Fitting a helical minibinder to a cystatin domain

A binder for this cystatin domain-containing protein, from a placental mammal, must cover greasy and aromatic side chains that lie beside carboxylates and amides. Burying the first kind is generally favorable, while the second must keep water or find new polar partners.

Target: MSSPQRRKALPWALSLLLMGFQLLVTYARCSEEEMGGNNKLVQDPMFLATVEFALNAFNVQSKEEHAYRLLRVLSSWIQQWRGKMVFSMNLQLPQTVCRKFEDDIENCPFQESPELNNTFSCFFTVETMPWKTYFGLLNKTCSEGLS

Starting binder, 82 residues: MNRKFLRKILLYMIEFLIKFLEKFLKEMEDGDDDDDKEEEIREAIELLKSLKDDLKNSDDADIDEAIKSLKDVNEKIRKLLQ

Predicted complex (target, then binder):
């Protein structure tokens, strides 16, 4: 049991954060029970929202001309931190044949040319407070799989 | 921010909020004393479902208007929880 300093905040905001946290944990547990592995979170709407946030951050920050999109969630987990949901995920992002920010990247074929077939493996940590429509990128670490 | 990615994020957020409110409403049914709160929660769920349909089915959906509607629902939820 840590510091009593957190007990000083008694307003409704604290009550809302605690309730939201319990429900988010319940959602994560339901996803875990449905599937026995890394796919447990892949059906959770809040996790999927954080994946979309991370993918947008990757493509916005990227110097690449072509878009990268999600092939596979290699691993994922959820933590709580000061009333926030914190999602951690390892994503496999191969290059597609489409340019960045095209309208239909979701259906864009992956690049199959051996000279252009590049893949990033990226670790993301994303915090969110759904009640505030807030997402924050806490960590992004990518390694290039080819070359 | 890309409107396409923002739309997807908003749809997932709305789905989460609907599920949360439906669970919260079920818990309140045990109390029986808060019919006004239950009605407000049902109204919020209806607004979220309408917003979800607008974002899914209309190319002309105003993302900024959708964000404002979502903030209004979040404020309503905050008031209900005190």

All structures and outcomes here come from computational prediction, not measurement. Every mutation is in the binder and is judged against the current lead, the best design so far.

1. The Tyr12→Phe design is predicted to bind less tightly than the starting binder. Tyr12, in the first helix, lies against the target's Pro45, Leu48, Ala49 and Glu52. The mutation removes only a hydroxyl, but the variant cannot be placed reliably, leaving the cause unclear. Tyrosine stays.

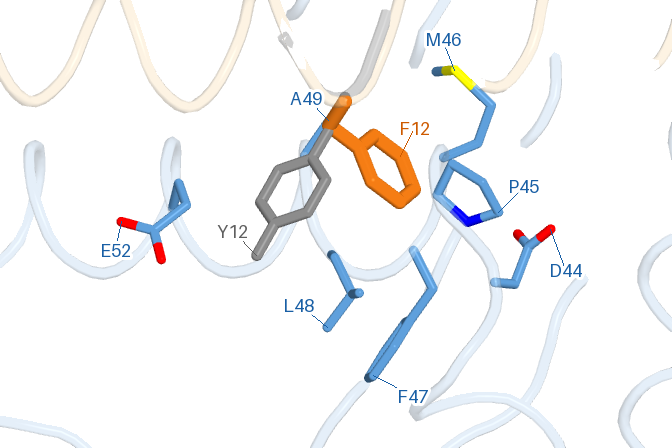
Tyr12→Phe laid onto the earlier pose near target Pro45, Leu48, Ala49 and Glu52, with the old side chain gray, the new one orange and target residues blue. In every panel, a dashed line is a polar contact in that particular model; a bond that most other predictions lack is treated as absent in the text.

2. Phe16→Tyr gives a predicted gain and becomes the current lead. The first-helix ring keeps target Met46 and Pro130 but trades Tyr27 and Trp131 for Met85. As the binder shifts, its Lys71 reaches target Thr133 and its Phe20 leaves target Leu23. No hydrogen bond appears for the hydroxyl, so the benefit may lie in repacking.

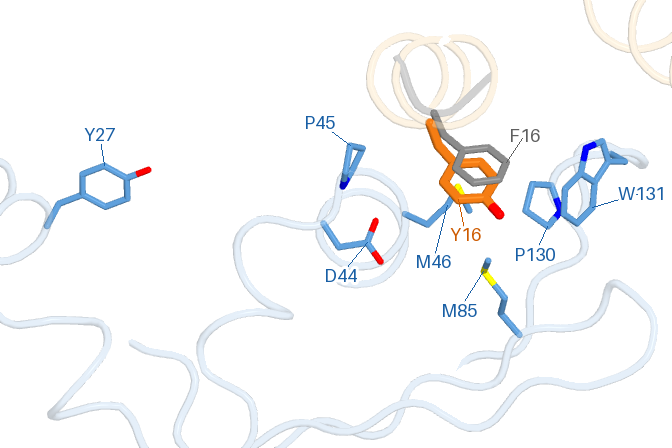
Phe16→Tyr among target Tyr27, Met46, Met85, Pro130 and Trp131.

3. Tyr12→Phe, now alongside Tyr16, is detrimental to modelled binding and is discarded. The binder moves, yet phenylalanine meets the same four target residues as tyrosine, so the contacts do not explain the loss.

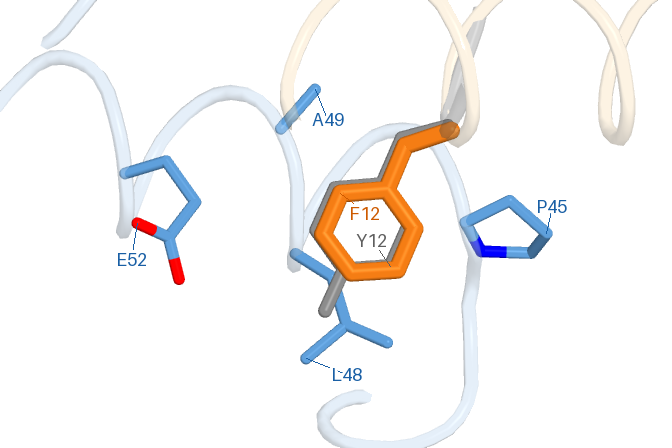
Tyr12→Phe by target Pro45, Leu48, Ala49 and Glu52, with the old binder laid onto the new pose.

4. The Lys19→Met design is expected to bind about as tightly as the current lead, which stands. Lysine, in the first helix, only grazes target Pro45. Methionine rests against it in a shifted pose, but this nonpolar contact apparently adds little.

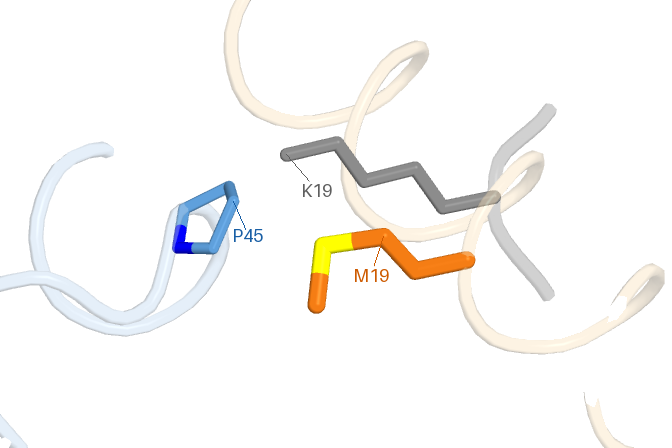
Lys19→Met beside target Pro45.

5. Ile9→Phe brings a large predicted loss and is dropped. Ile9 fits between the first helix and the target's Glu52, Phe53 and Phe135. The variant has no trustworthy pose, though a plausible inference is that the ring is too bulky for this space.

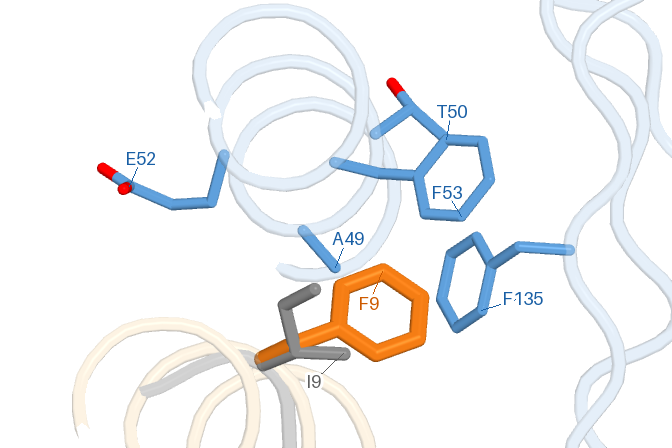
Ile9→Phe laid onto the earlier pose near target Ala49, Glu52, Phe53 and Phe135.

6. Glu15→Lys is strongly detrimental to computed binding, so glutamate stays. This first-helix residue touches target Pro45, and after the charge reversal no dependable complex emerges. A contact with uncharged proline does not account for so large an effect.

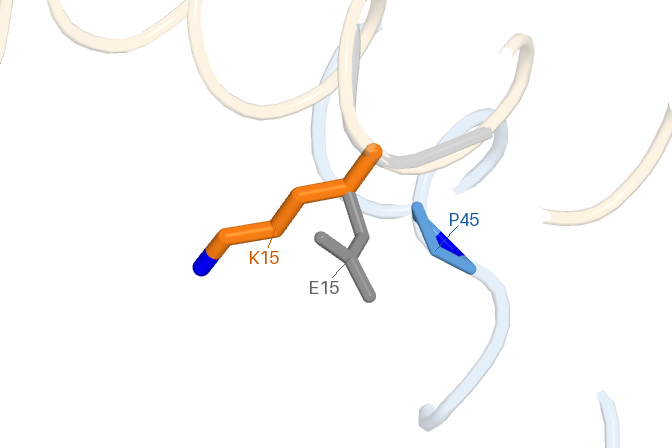
Glu15→Lys laid onto the earlier pose beside target Pro45.

7. The Phe5→Tyr design is predicted to bind more tightly and becomes the current lead. Near the start of the first helix, phenylalanine contacts target Glu52, Phe53 and Asn56. Tyrosine exchanges Phe53 for Leu55 and hydrogen-bonds to target Asn59, while the shifted binder brings its Met1 against Phe53 and Asn56. The hydroxyl probably helps by pairing with an amide while the ring stays packed.

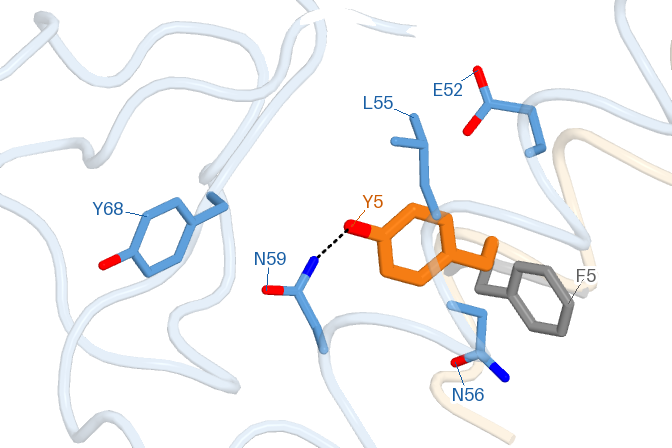
Phe5→Tyr near target Glu52, Leu55, Asn56 and Asn59, with the old binder laid onto the new pose.

8. Leu6→Pro registers a predicted loss and is set aside. Leucine has no lasting target contact, whereas proline touches target Asn56. In the altered pose, binder Tyr5 gains target Phe53, Thr133 and a hydrogen bond to the Phe135 backbone. However, binder Met1 loses both partners, and binder Lys4 loses its hydrogen bond to the target's Asp103 backbone. Proline, lacking a backbone NH, may distort the start of the helix.

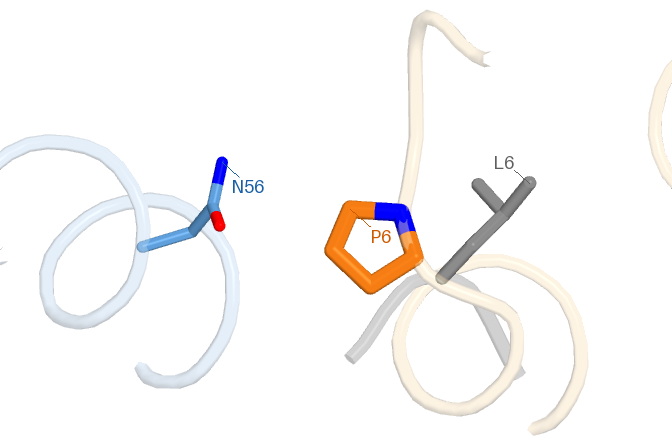
Leu6→Pro beside target Asn56.

9. Leu70→Arg is detrimental in the prediction, and leucine is kept. This third-helix residue brushes target Thr133, while arginine meets target Leu18 as the binder repositions. New contacts form with target Leu17, Phe21 and Phe101, but binder Met1 leaves target Asn56, and binder Asn74 loses both packing and a hydrogen bond with target Trp131. Those losses may outweigh the additions.

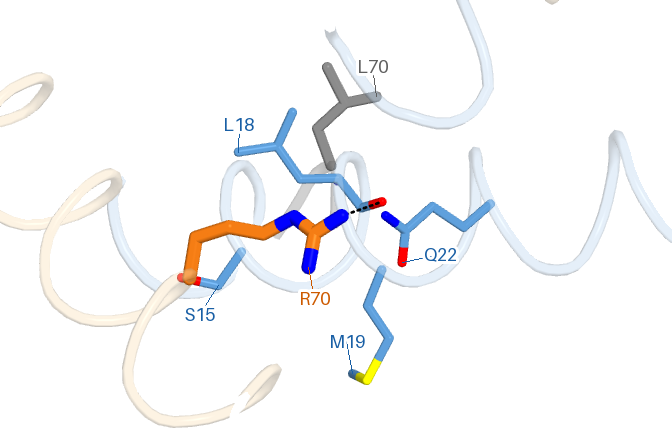
Leu70→Arg near target Ser15, Leu18, Met19 and Gln22, with the old binder laid onto the new pose.

10. The Met28→Leu design matches the current lead in predicted affinity and is not adopted. Although the pose changes, neither side chain at this first-helix position contacts the target consistently, which fits the neutral result.

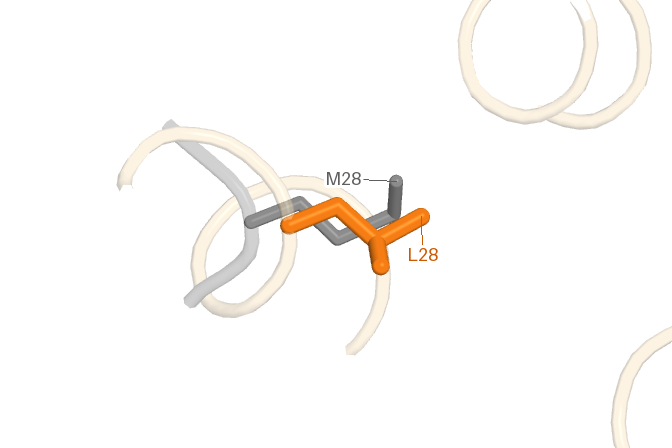
Met28→Leu, with the old binder laid onto the new pose and no target residue close enough to draw.

11. Ser50→Ala + Ile77→Val yields a computed gain, and both mutations are carried forward. Position 50, in the second helix, has no regular target contact before or after. Val77, in the third, reaches target Trp131 where isoleucine had no stable partner, and binder Leu21 joins it as the pose shifts. Binder Met13 leaves target Pro130, and hydrogen bonds to the target's Asp103 and Trp131 backbones disappear. Better enclosure of the tryptophan may compensate, but neither mutation can be credited alone.

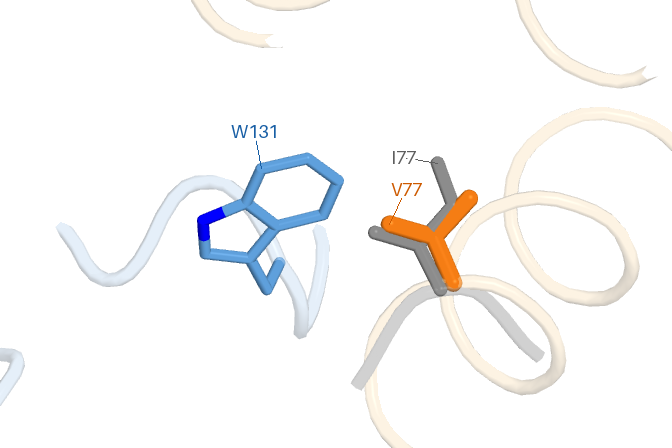
Ile77→Val beside target Trp131.

12. Lys19→Met is neutral for predicted binding in this background too, and lysine remains. Methionine again makes fuller contact with target Pro45, and binder Lys4 regains its hydrogen bond to the target's Asp103 backbone, without evident benefit.

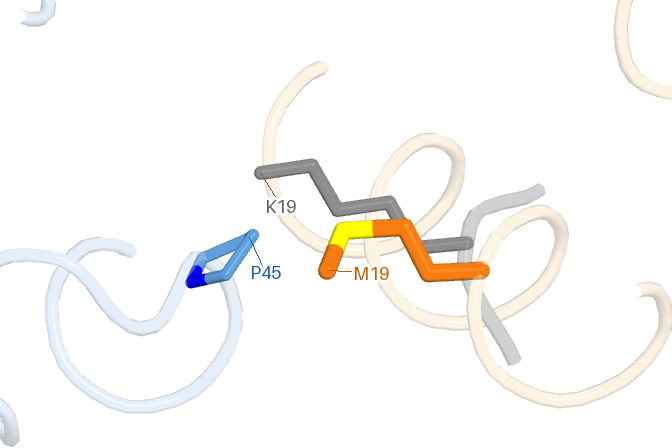
Lys19→Met next to target Pro45.

13. The Lys19→Arg design is expected to bind about as well as the current lead, which is retained. Arginine keeps the positive charge and reproduces methionine's Pro45 contact and the restored Lys4 hydrogen bond. Position 19 seems indifferent among these long side chains.

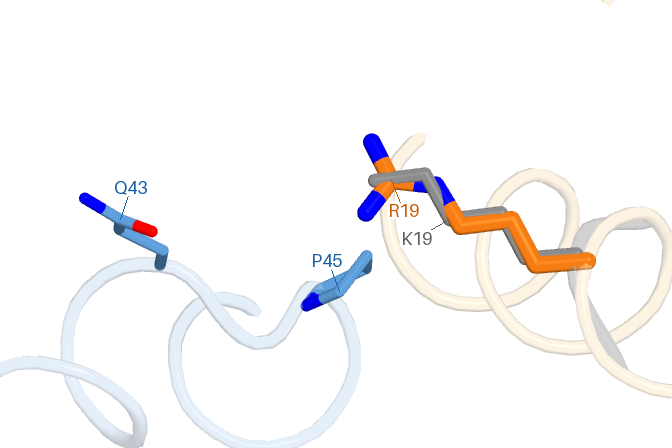
Lys19→Arg near target Gln43 and Pro45.

14. Tyr12→Arg produces a large modelled loss and is rejected. Arginine keeps target Leu48 and Ala49 but gives up Pro45 and Glu52, although binder Met13 recovers target Pro130. No salt bridge to Glu52 forms. A flexible, charged chain probably covers this largely nonpolar patch less well than a ring.

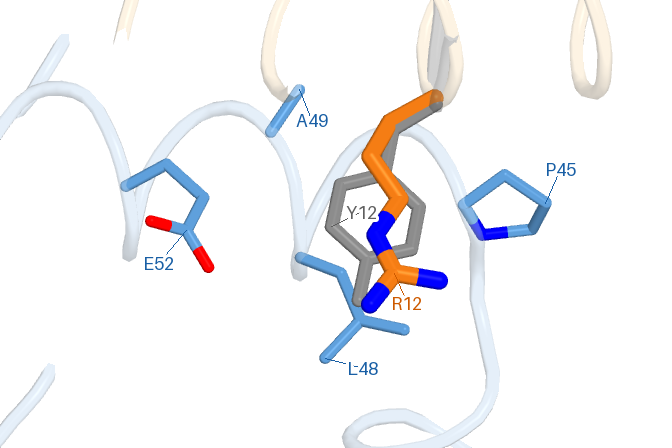
Tyr12→Arg among target Pro45, Leu48, Ala49 and Glu52.

15. Ile9→Val + Tyr12→Phe + Leu48→Tyr is beneficial to predicted binding and becomes the current lead. Val9 and Phe12 keep their predecessors' target partners. In the binder's second helix, Tyr48 reaches target Trp131, where leucine made no persistent contact. Binder Asn2 and Met13 gain target Phe101 and Pro130 respectively, while binder Tyr5 loses target Glu52. The added aromatic contact may help, but no design isolates it. Since Phe12 alone fared worse twice, it may be either offset or suited by its new context.

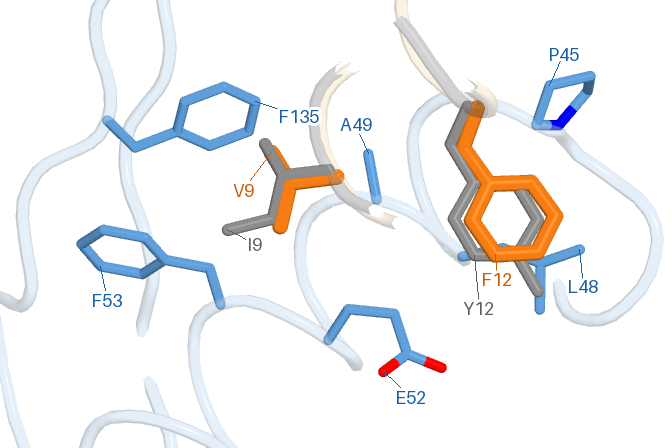
Ile9→Val + Tyr12→Phe near target Pro45, Leu48, Ala49, Glu52, Phe53 and Phe135, with the old binder laid onto the new pose.

16. The Lys19→Met + Phe20→Val design has about the same computed affinity as the current lead and is not kept. Methionine preserves lysine's present contact with target Pro45, while the smaller valine loses phenylalanine's contact with target Trp131. Other binder residues around the tryptophan may make that ring dispensable.

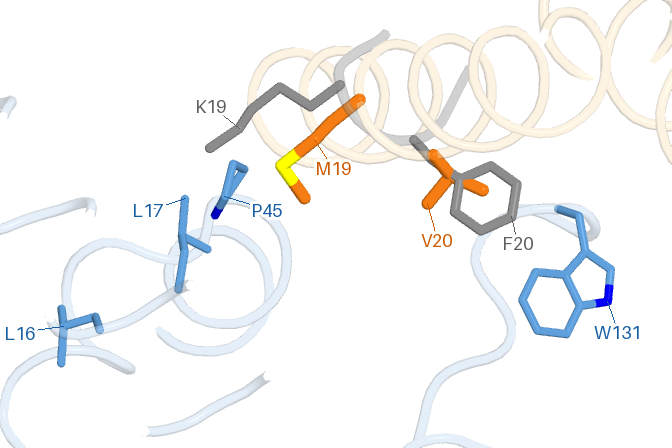
Lys19→Met + Phe20→Val near target Leu16, Leu17, Pro45 and Trp131.

Design 15 is the best overall, with a confidently modelled interface and far stronger predicted binding than the start. It carries Phe5→Tyr + Ile9→Val + Tyr12→Phe + Phe16→Tyr + Leu48→Tyr + Ser50→Ala + Ile77→Val.

Final binder: MNRKYLRKVLLFMIEYLIKFLEKFLKEMEDGDDDDDKEEEIREAIELYKALKDDLKNSDDADIDEAIKSLKDVNEKVRKLLQ

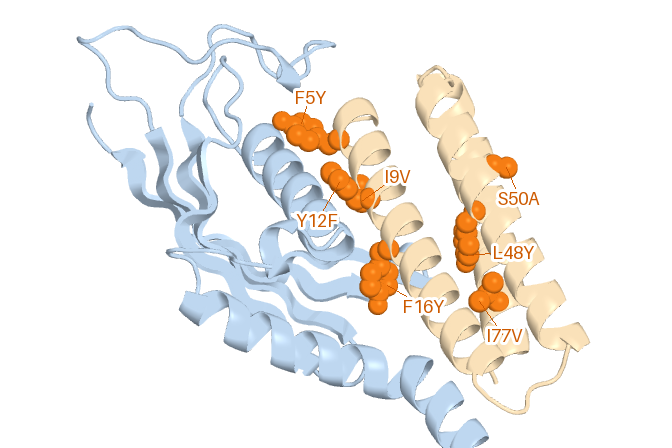
The final complex, with the target pale blue, the binder pale orange and side chains that differ from the start as orange spheres.

The predictions favor a first helix that matches the target's mixed chemistry. They favor tyrosine at binder position 5 to reach target Asn59, a compact branched residue at 9 against Phe53 and Phe135, an aromatic ring at 12 over Pro45, Leu48 and Ala49, and tyrosine at 16 by Met46, Met85 and Pro130. Binder Met13 adds nonpolar packing and binder Lys8 forms salt bridges with target Glu52 and Glu106, though neither was varied.

The best model also surrounds target Trp131 with binder Leu17, Phe20, Leu21, Tyr48, Val77 and Arg78, while binder Asn74 hydrogen-bonds to its backbone. Binder positions 19 and 28 tolerate the substitutions tried. The predictions argue against proline at 6, phenylalanine at 9, arginine at 12 or 70, lysine at 15, and removing the Tyr12 hydroxyl on its own.